# Designing a minibinder against an Acetobacteraceae NUDIX protein

A phenylalanine on one of the target's helices sits at the heart of this site, with a methionine on a nearby strand and an acidic, tryptophan-bearing loop alongside. The target is a NUDIX domain-containing protein from Acetobacteraceae, and the binder is a 66-residue helical miniprotein. All structures and outcomes here are computed, not measured, so real binding may differ.

Target sequence: MAGRVLRKSGQQFAAVPLAQQGDQVWIMLLTSRGTGRWVLPKGWAEQDLTGPEVAAKEAFEEAGLMGEVQPDSLGTYCYLKEMPQAQAVPCQVEVFAMWVDQQLDDWPERAQRVRQWFPLSEAATKVQEDDLRLLLESLAKQGRLQRPST

Starting binder: QPLSSATLRAMYDFVAAHLDELSDDQLVEILMQYFGQYARLTDLDARFIVRWVREREARDRDDDDR

Predicted structure:
Amino acid sequence: MAGRVLRKSGQQFAAVPLAQQGDQVWIMLLTSRGTGRWVLPKGWAEQDLTGPEVAAKEAFEEAGLMGEVQPDSLGTYCYLKEMPQAQAVPCQVEVFAMWVDQQLDDWPERAQRVRQWFPLSEAATKVQEDDLRLLLESLAKQGRLQRPST
Amino acid sequence: QPLSSATLRAMYDFVAAHLDELSDDQLVEILMQYFGQYARLTDLDARFIVRWVREREARDRDDDDR
């Protein structure tokens, strides 16, 4: 794999959906449609949308969420996306905090996804992509995630 | 104020009833006028709702032909 020519990698953007309950921060994960693994809501770059706006769109469409997506990135992670004909392509995902204001009871992908809140301290144990796990571990260790005043 | 299930349903029903008569920009404007203060919606949120309603209603019409 390392010797393959990677002429084009895809850029995706994800929301990190967050809620505060007392001193504890919670994160929402959702099941991927293909493998049922816990992932963040994410989607491809779009010419008419910024990264945070894509994150907001995917949080609405995939997880039924609305809220404040922060403009500053929390970081990036990479994974190998399975493509037709068993090819794998590296995808970079830039992630943005989203403080959730609304959890809708009907949304575009409601029938295709399970969504679930987890303590942020446990989130890394739920995901399978190595770099996503490292990112979530870093967020949990920092203890600095606070919702901005609104 | 949080967006209640009843408010979301009202927004959905309004958009669905006017899909053939109003443009997306007009639908967004009306959603923001009637529901924006109540639900603290952004224009982008309203545009996501309008797009969702158009896609679901188009799919439902096709499914009824089966």

At the start, the binder's third helix lays F48, I49 and W52 against that phenylalanine, target F60. Its N-terminal loop and first helix meet target Q102, L104 and D105. Each round makes one or more swaps in the incumbent, the best design so far, and is judged against it.

## Round 1: T7L

Binder T7, in the first helix, has no steady contact with the target. Replacing it with leucine reduces predicted binding, and the starting design stays.

L7 makes no lasting contact either, so the interface offers no explanation. One possibility is that the larger, greasier side chain affects the binder's own packing.

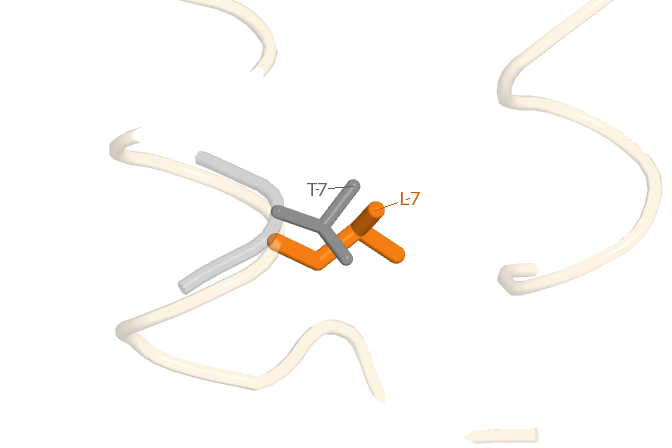
T7L, with the old side chain in gray and the new one in orange; target residues, blue in these close-ups, are too distant to appear here. Throughout, dashed lines are the polar contacts of just the one model drawn; some don't hold up in repeat predictions, and the text doesn't count them.

## Round 2: L3F

In the binder's N-terminal loop, L3 makes a backbone hydrogen bond to target Q102. The calculation favors phenylalanine here, and L3F joins the incumbent.

F3 keeps the hydrogen bond and also packs against target M66, Q102 and L104. The broad ring probably covers a largely hydrophobic patch that leucine leaves unused.

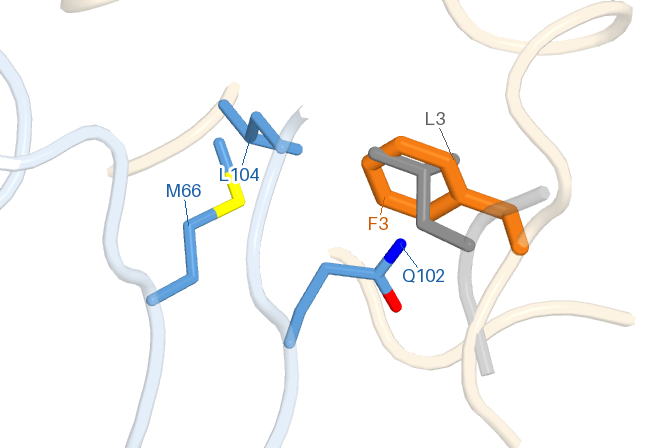
L3F with target M66, Q102 and L104.

## Round 3: R40Y/I49L

Binder R40, in the loop before the third helix, forms salt bridges with target E68 and D101 and lies near the like-charged target R147. Binder I49 rests on target F60 and M66. The double variant is expected to be a weaker binder and is dropped.

Y40 packs on target D101 but cannot form salt bridges, while L49 keeps M66 and loses F60. A new hydrogen bond from binder D45 to the backbone of target G67 evidently does not compensate. Either swap, or both, could be responsible.

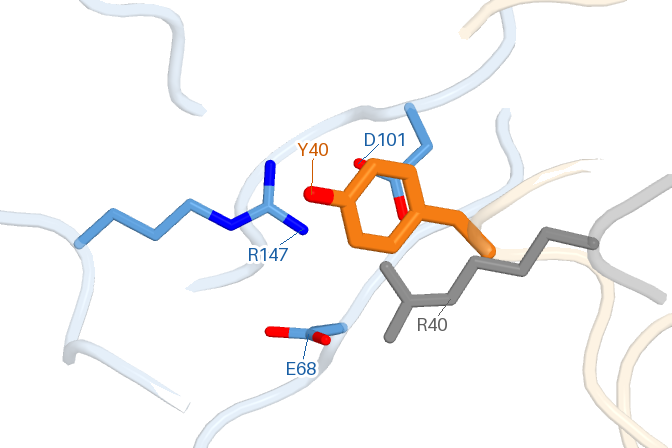
R40Y with target E68, D101 and R147.

## Round 4: F3Y/L44I

Binder F3 sits on target M66, Q102 and L104, and binder L44, early in the third helix, leans on target E53. With both swapped, predicted binding is sharply reduced, and the incumbent stands.

No reliable bound arrangement emerges, so there are no contacts to read. Tyrosine might push a hydroxyl into a hydrophobic patch, and the β-branched isoleucine might suit the helix less well, but the effects cannot be separated.

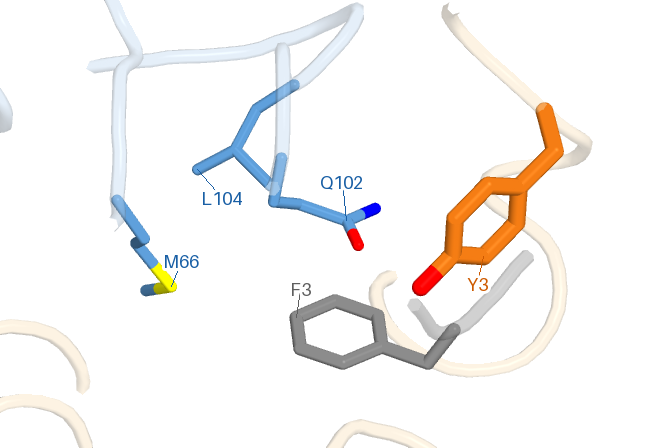
F3Y, laid onto the incumbent's pose, with target M66, Q102 and L104.

## Round 5: L8G/R56D

L8, in the binder's first helix, packs against target L104, while R56, in its third, forms a salt bridge with target D106. The calculation strongly disfavors this pair, and neither swap is kept.

The binder shifts on the target. G8 and binder R9 make backbone hydrogen bonds to target D105, binder A39 meets target Q102, and D56 has no steady partner. Binder F3 gives up its packing on target M66 and L104 and its hydrogen bond to Q102, and picks up V100. Removing a hydrophobic side chain and reversing a well-matched charge could each unsettle the interface.

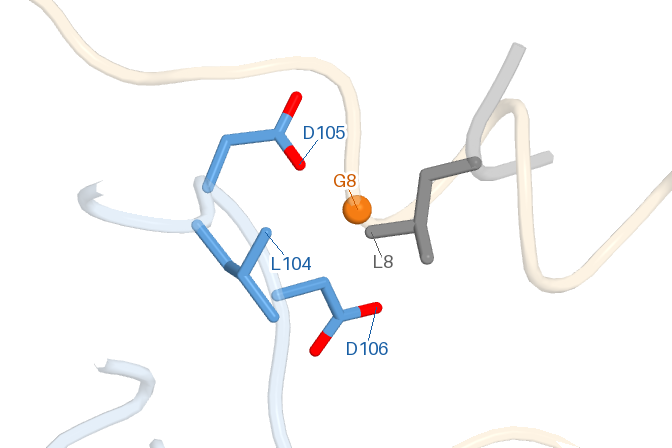
L8G with target L104, D105 and D106.

## Round 6: L8V

Binder L8, the partner of target L104, now becomes valine with no other change. The result is expected to be a much weaker binder and is set aside.

The model cannot place this variant on the target with confidence. Valine is hydrophobic but shorter than leucine and less comfortable in a helix, which suggests that this position needs reach and shape as well as a nonpolar surface.

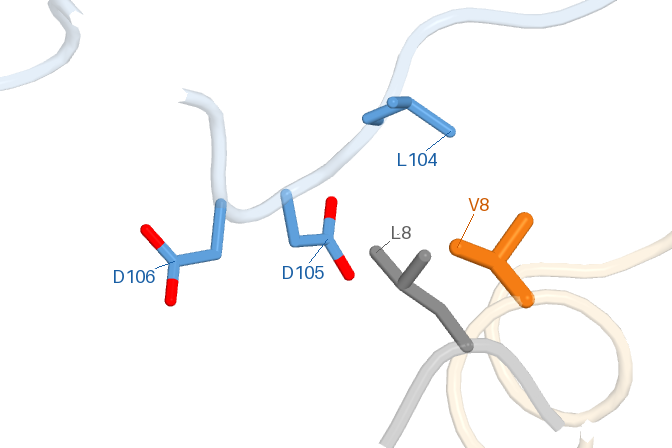
L8V with target L104, D105 and D106.

## Round 7: P2H

P2, in the binder's N-terminal loop, only grazes target D101 and Q102. Histidine in its place is disfavored by the calculation, so proline remains.

H2 packs on both target residues, and the contacts therefore do not account for the loss. A polar ring may pay more for shedding water than it recovers here.

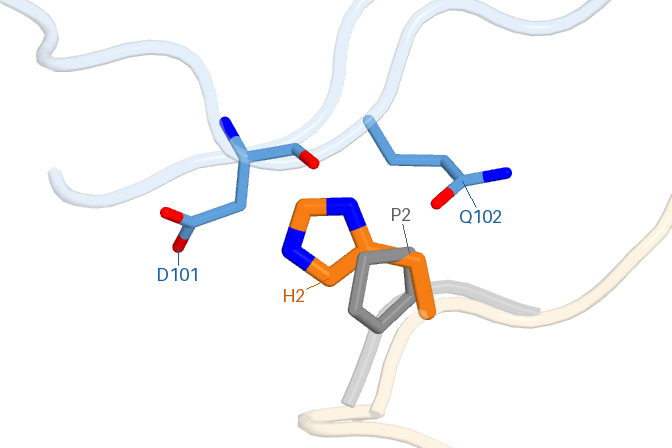
P2H with target D101 and Q102.

## Round 8: Q37R

Q37 lies in the binder's second helix and has no regular partner on the target. With arginine there, predicted binding is essentially unchanged, and the incumbent stays.

R37 also stays clear of the target, so its added charge presumably has little to act on.

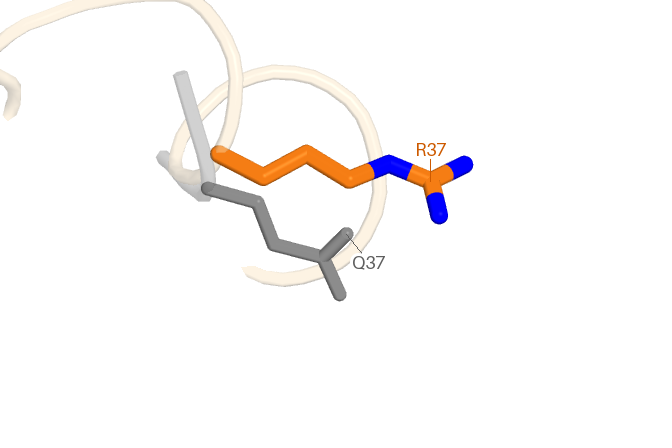
Q37R, with no target residue near enough to draw.

## Round 9: L44M

Binder L44, which packs on target E53, becomes methionine. The calculation has no real preference between the two, and leucine is retained.

M44 makes the same contact, and binder R40 gains some packing on target D101. Either side chain can probably lie along the glutamate's hydrocarbon stem.

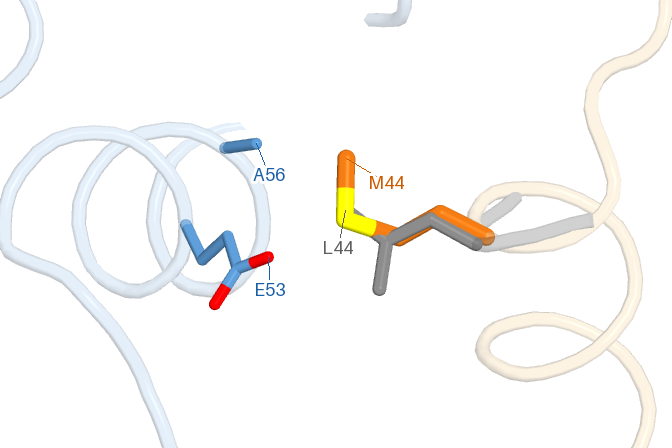
L44M with target E53 and A56.

## Round 10: P2L/D45N

Binder P2 brushes target D101 and Q102, and binder D45, in the third helix, lies against target M66. Predicted binding is improved, and both swaps enter the incumbent.

L2 packs on target D101 and makes a backbone hydrogen bond to Q102. Binder Q1 now packs on and hydrogen bonds to target Q102, and also bonds to the backbone of Q103. N45 keeps the contact with M66.

Replacing proline frees a backbone NH and may let the N-terminus settle along the target's strand, although histidine also frees that NH and did not help. A neutral asparagine may also sit better than aspartate beside methionine. Neither swap is tested alone, so the credit belongs to the pair.

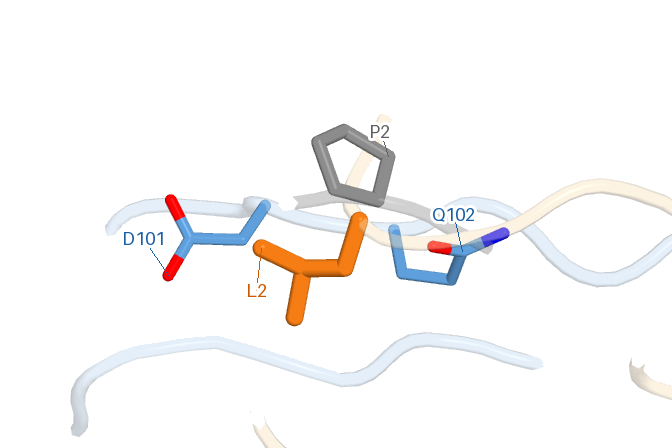
P2L with target D101 and Q102.

## Round 11: L8G/R51P

Binder L8 contacts target L104, and binder R51, in the third helix, sits close to the like-charged target K57. This combination is heavily disfavored by the calculation and is not carried forward.

No dependable pose is found. Proline removes the charge repulsion but probably disrupts the helix beside binder W52, while glycine strips away the side chain that meets target L104. Both are plausible causes.

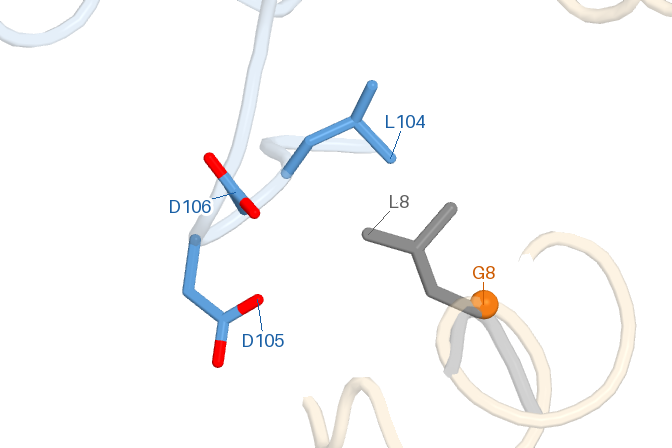
L8G, laid onto the incumbent's pose, with target L104, D105 and D106.

## Round 12: I49F

Binder I49 bridges target F60 and M66. The phenylalanine variant is expected to bind more weakly, so isoleucine stays.

F49 keeps target M66 and reaches L104 but loses F60, and the binder moves. Binder R40 gains packing and a salt bridge with target D101, while also approaching target R147. Binder Q1 loses its hold on target Q102 and Q103. The ring seems too bulky to fit without displacing the binder.

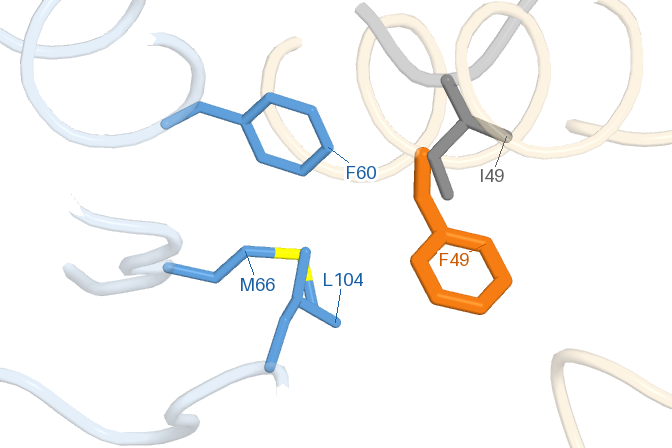
I49F with target F60, M66 and L104.

## Round 13: S5P/R56D

S5, at the start of the binder's first helix, hydrogen bonds to target D105, and binder R56 pairs with target D106. Changing both reduces predicted binding, and the incumbent is kept.

P5 touches D105 but has no hydrogen bond to offer, D56 finds no steady partner, and binder Q1 stops packing on target Q102. Two polar links to the acidic loop disappear together, which likely explains the decline without showing which matters more.

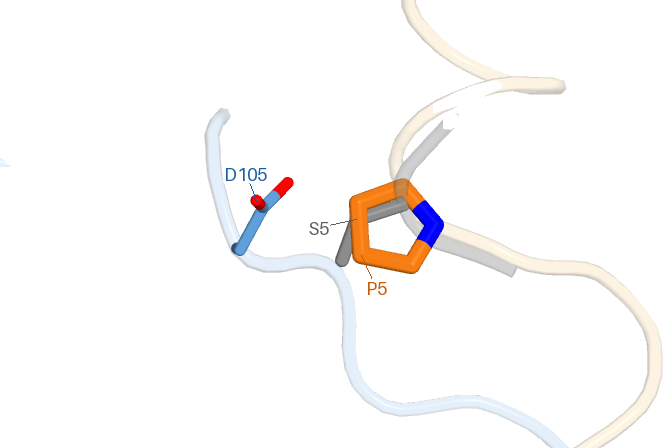
S5P with target D105.

## Round 14: L8G/I49F

Binder L8 rests on target L104, and binder I49 on target F60 and M66. The calculation disfavors the two swaps together, and both are discarded.

G8 hardly reaches target L104, while F49 contacts F60, M66 and L104. As in round 12, the binder shifts, its R40 moves in on target D101 and R147, and its Q1 lets go of target Q102 and Q103. The shift recurs even with F60 engaged, which again points to the ring's bulk. The penalty is milder than in the other L8G variants, perhaps because F49 partly covers L104, though the accompanying swaps differ.

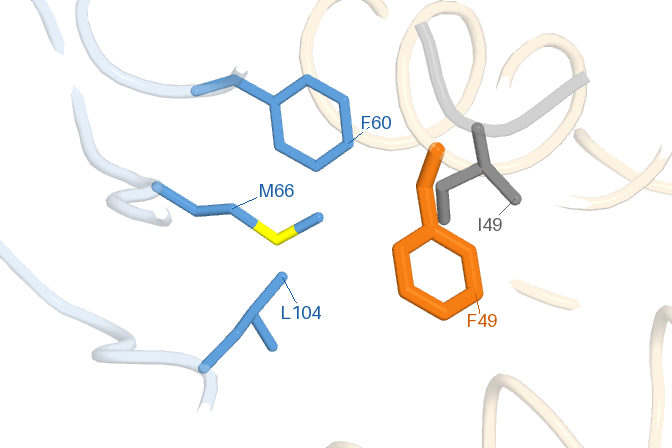
I49F with target F60, M66 and L104.

## Round 15: D25E/D60R

Neither D25, in the binder's second helix, nor D60, in its third, has a steady target contact. Predicted binding stays about level after the swaps, and the incumbent holds.

Both new side chains remain off the interface, which probably explains why even a charge reversal is tolerated. Elsewhere, binder L2 gains packing on target Q102 and binder L44 loses it on target E53.

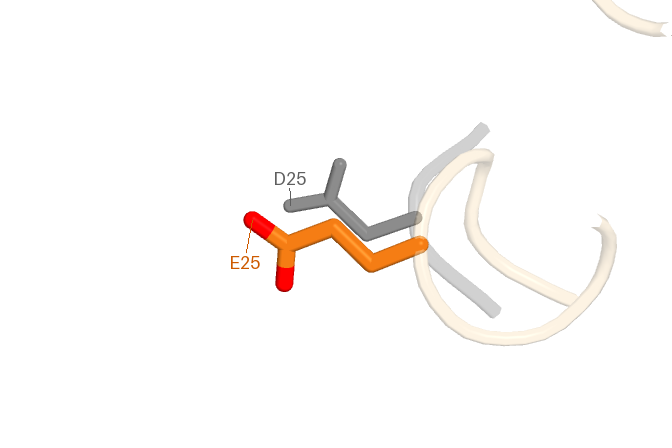
D25E, with no target residue within drawing range.

## Round 16: A6E

A6, in the binder's first helix, makes no lasting contact with the target. The glutamate variant is expected to bind about as well and is not adopted.

E6 has no steady partner either and probably points toward solvent.

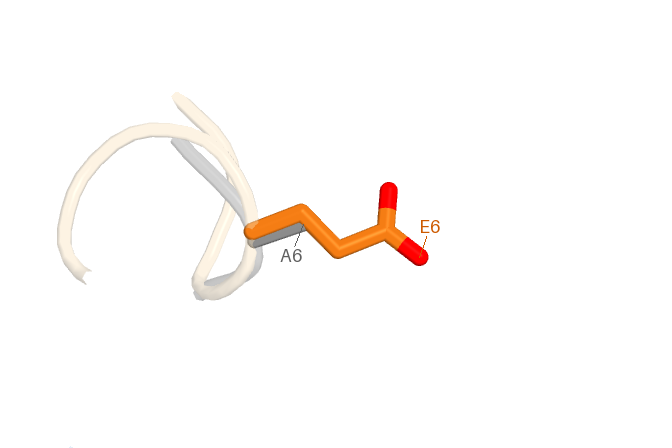
A6E, with no target residue close enough to show.

## Round 17: F48L

F48, in the binder's third helix, spreads over target A56, K57 and F60. Leucine there reduces predicted binding, so phenylalanine is retained.

L48 still meets K57 and F60 but no longer reaches A56. The flat ring likely covers this face of the target's helix more completely.

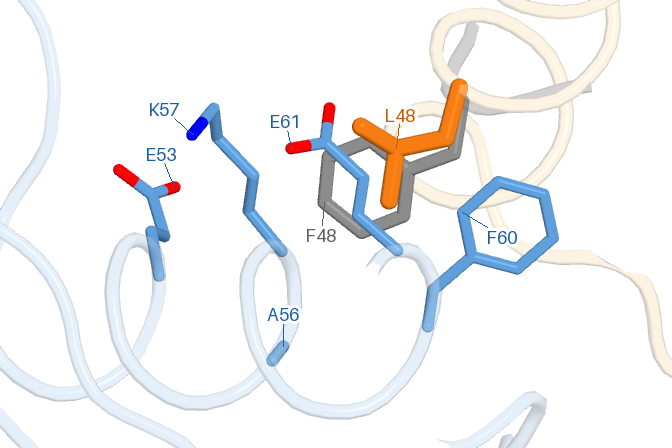
F48L with target E53, A56, K57, F60 and E61.

## The best design

The best design is the incumbent from round 10, carrying P2L/L3F/D45N. Its modelled interface is confident, and it is expected to be a much stronger binder than the starting design.

Final binder: QLFSSATLRAMYDFVAAHLDELSDDQLVEILMQYFGQYARLTDLNARFIVRWVREREARDRDDDDR

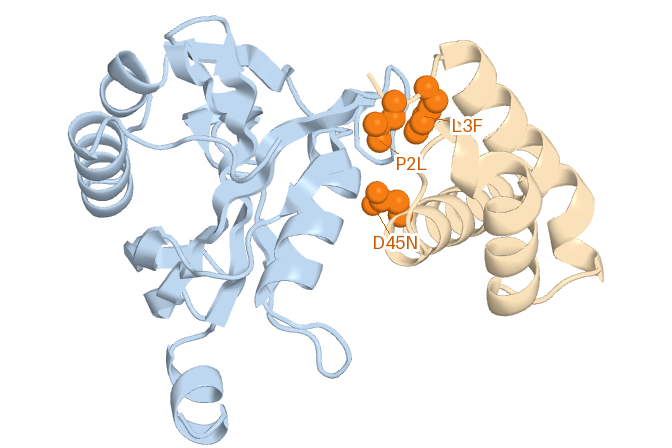
The final complex, with the target in pale blue, the binder in pale orange and the side chains that differ from the start as orange spheres.

## What this target wants

The predictions favor a well-fitted hydrophobic cover over target F60, M66 and L104. On the binder, that means phenylalanine at 3 and 48, a full-length leucine at 8 and a compact isoleucine at 49. Binder W52 spans target F60 and D106 to P108, though it is never varied. Binder position 44 accepts leucine or methionine.

Around this core, the predictions favor an N-terminus that hydrogen bonds along target Q102 and Q103, seen with L2 and N45 introduced together. They also support keeping binder S5 and R56 as partners for target D105 and D106, although that evidence comes only from paired swaps. Binder positions 6, 25, 37 and 60 tolerate the charged residues tried.

The calculation disfavors shrinking binder residue 8 or 48, enlarging 49 to phenylalanine, and placing histidine at 2 or leucine at 7. Proline at 51 and tyrosine at 3 or 40 are suspect but never isolated. Extra contacts alone do not improve predicted binding, and the favored swaps are those that leave the existing ones in place.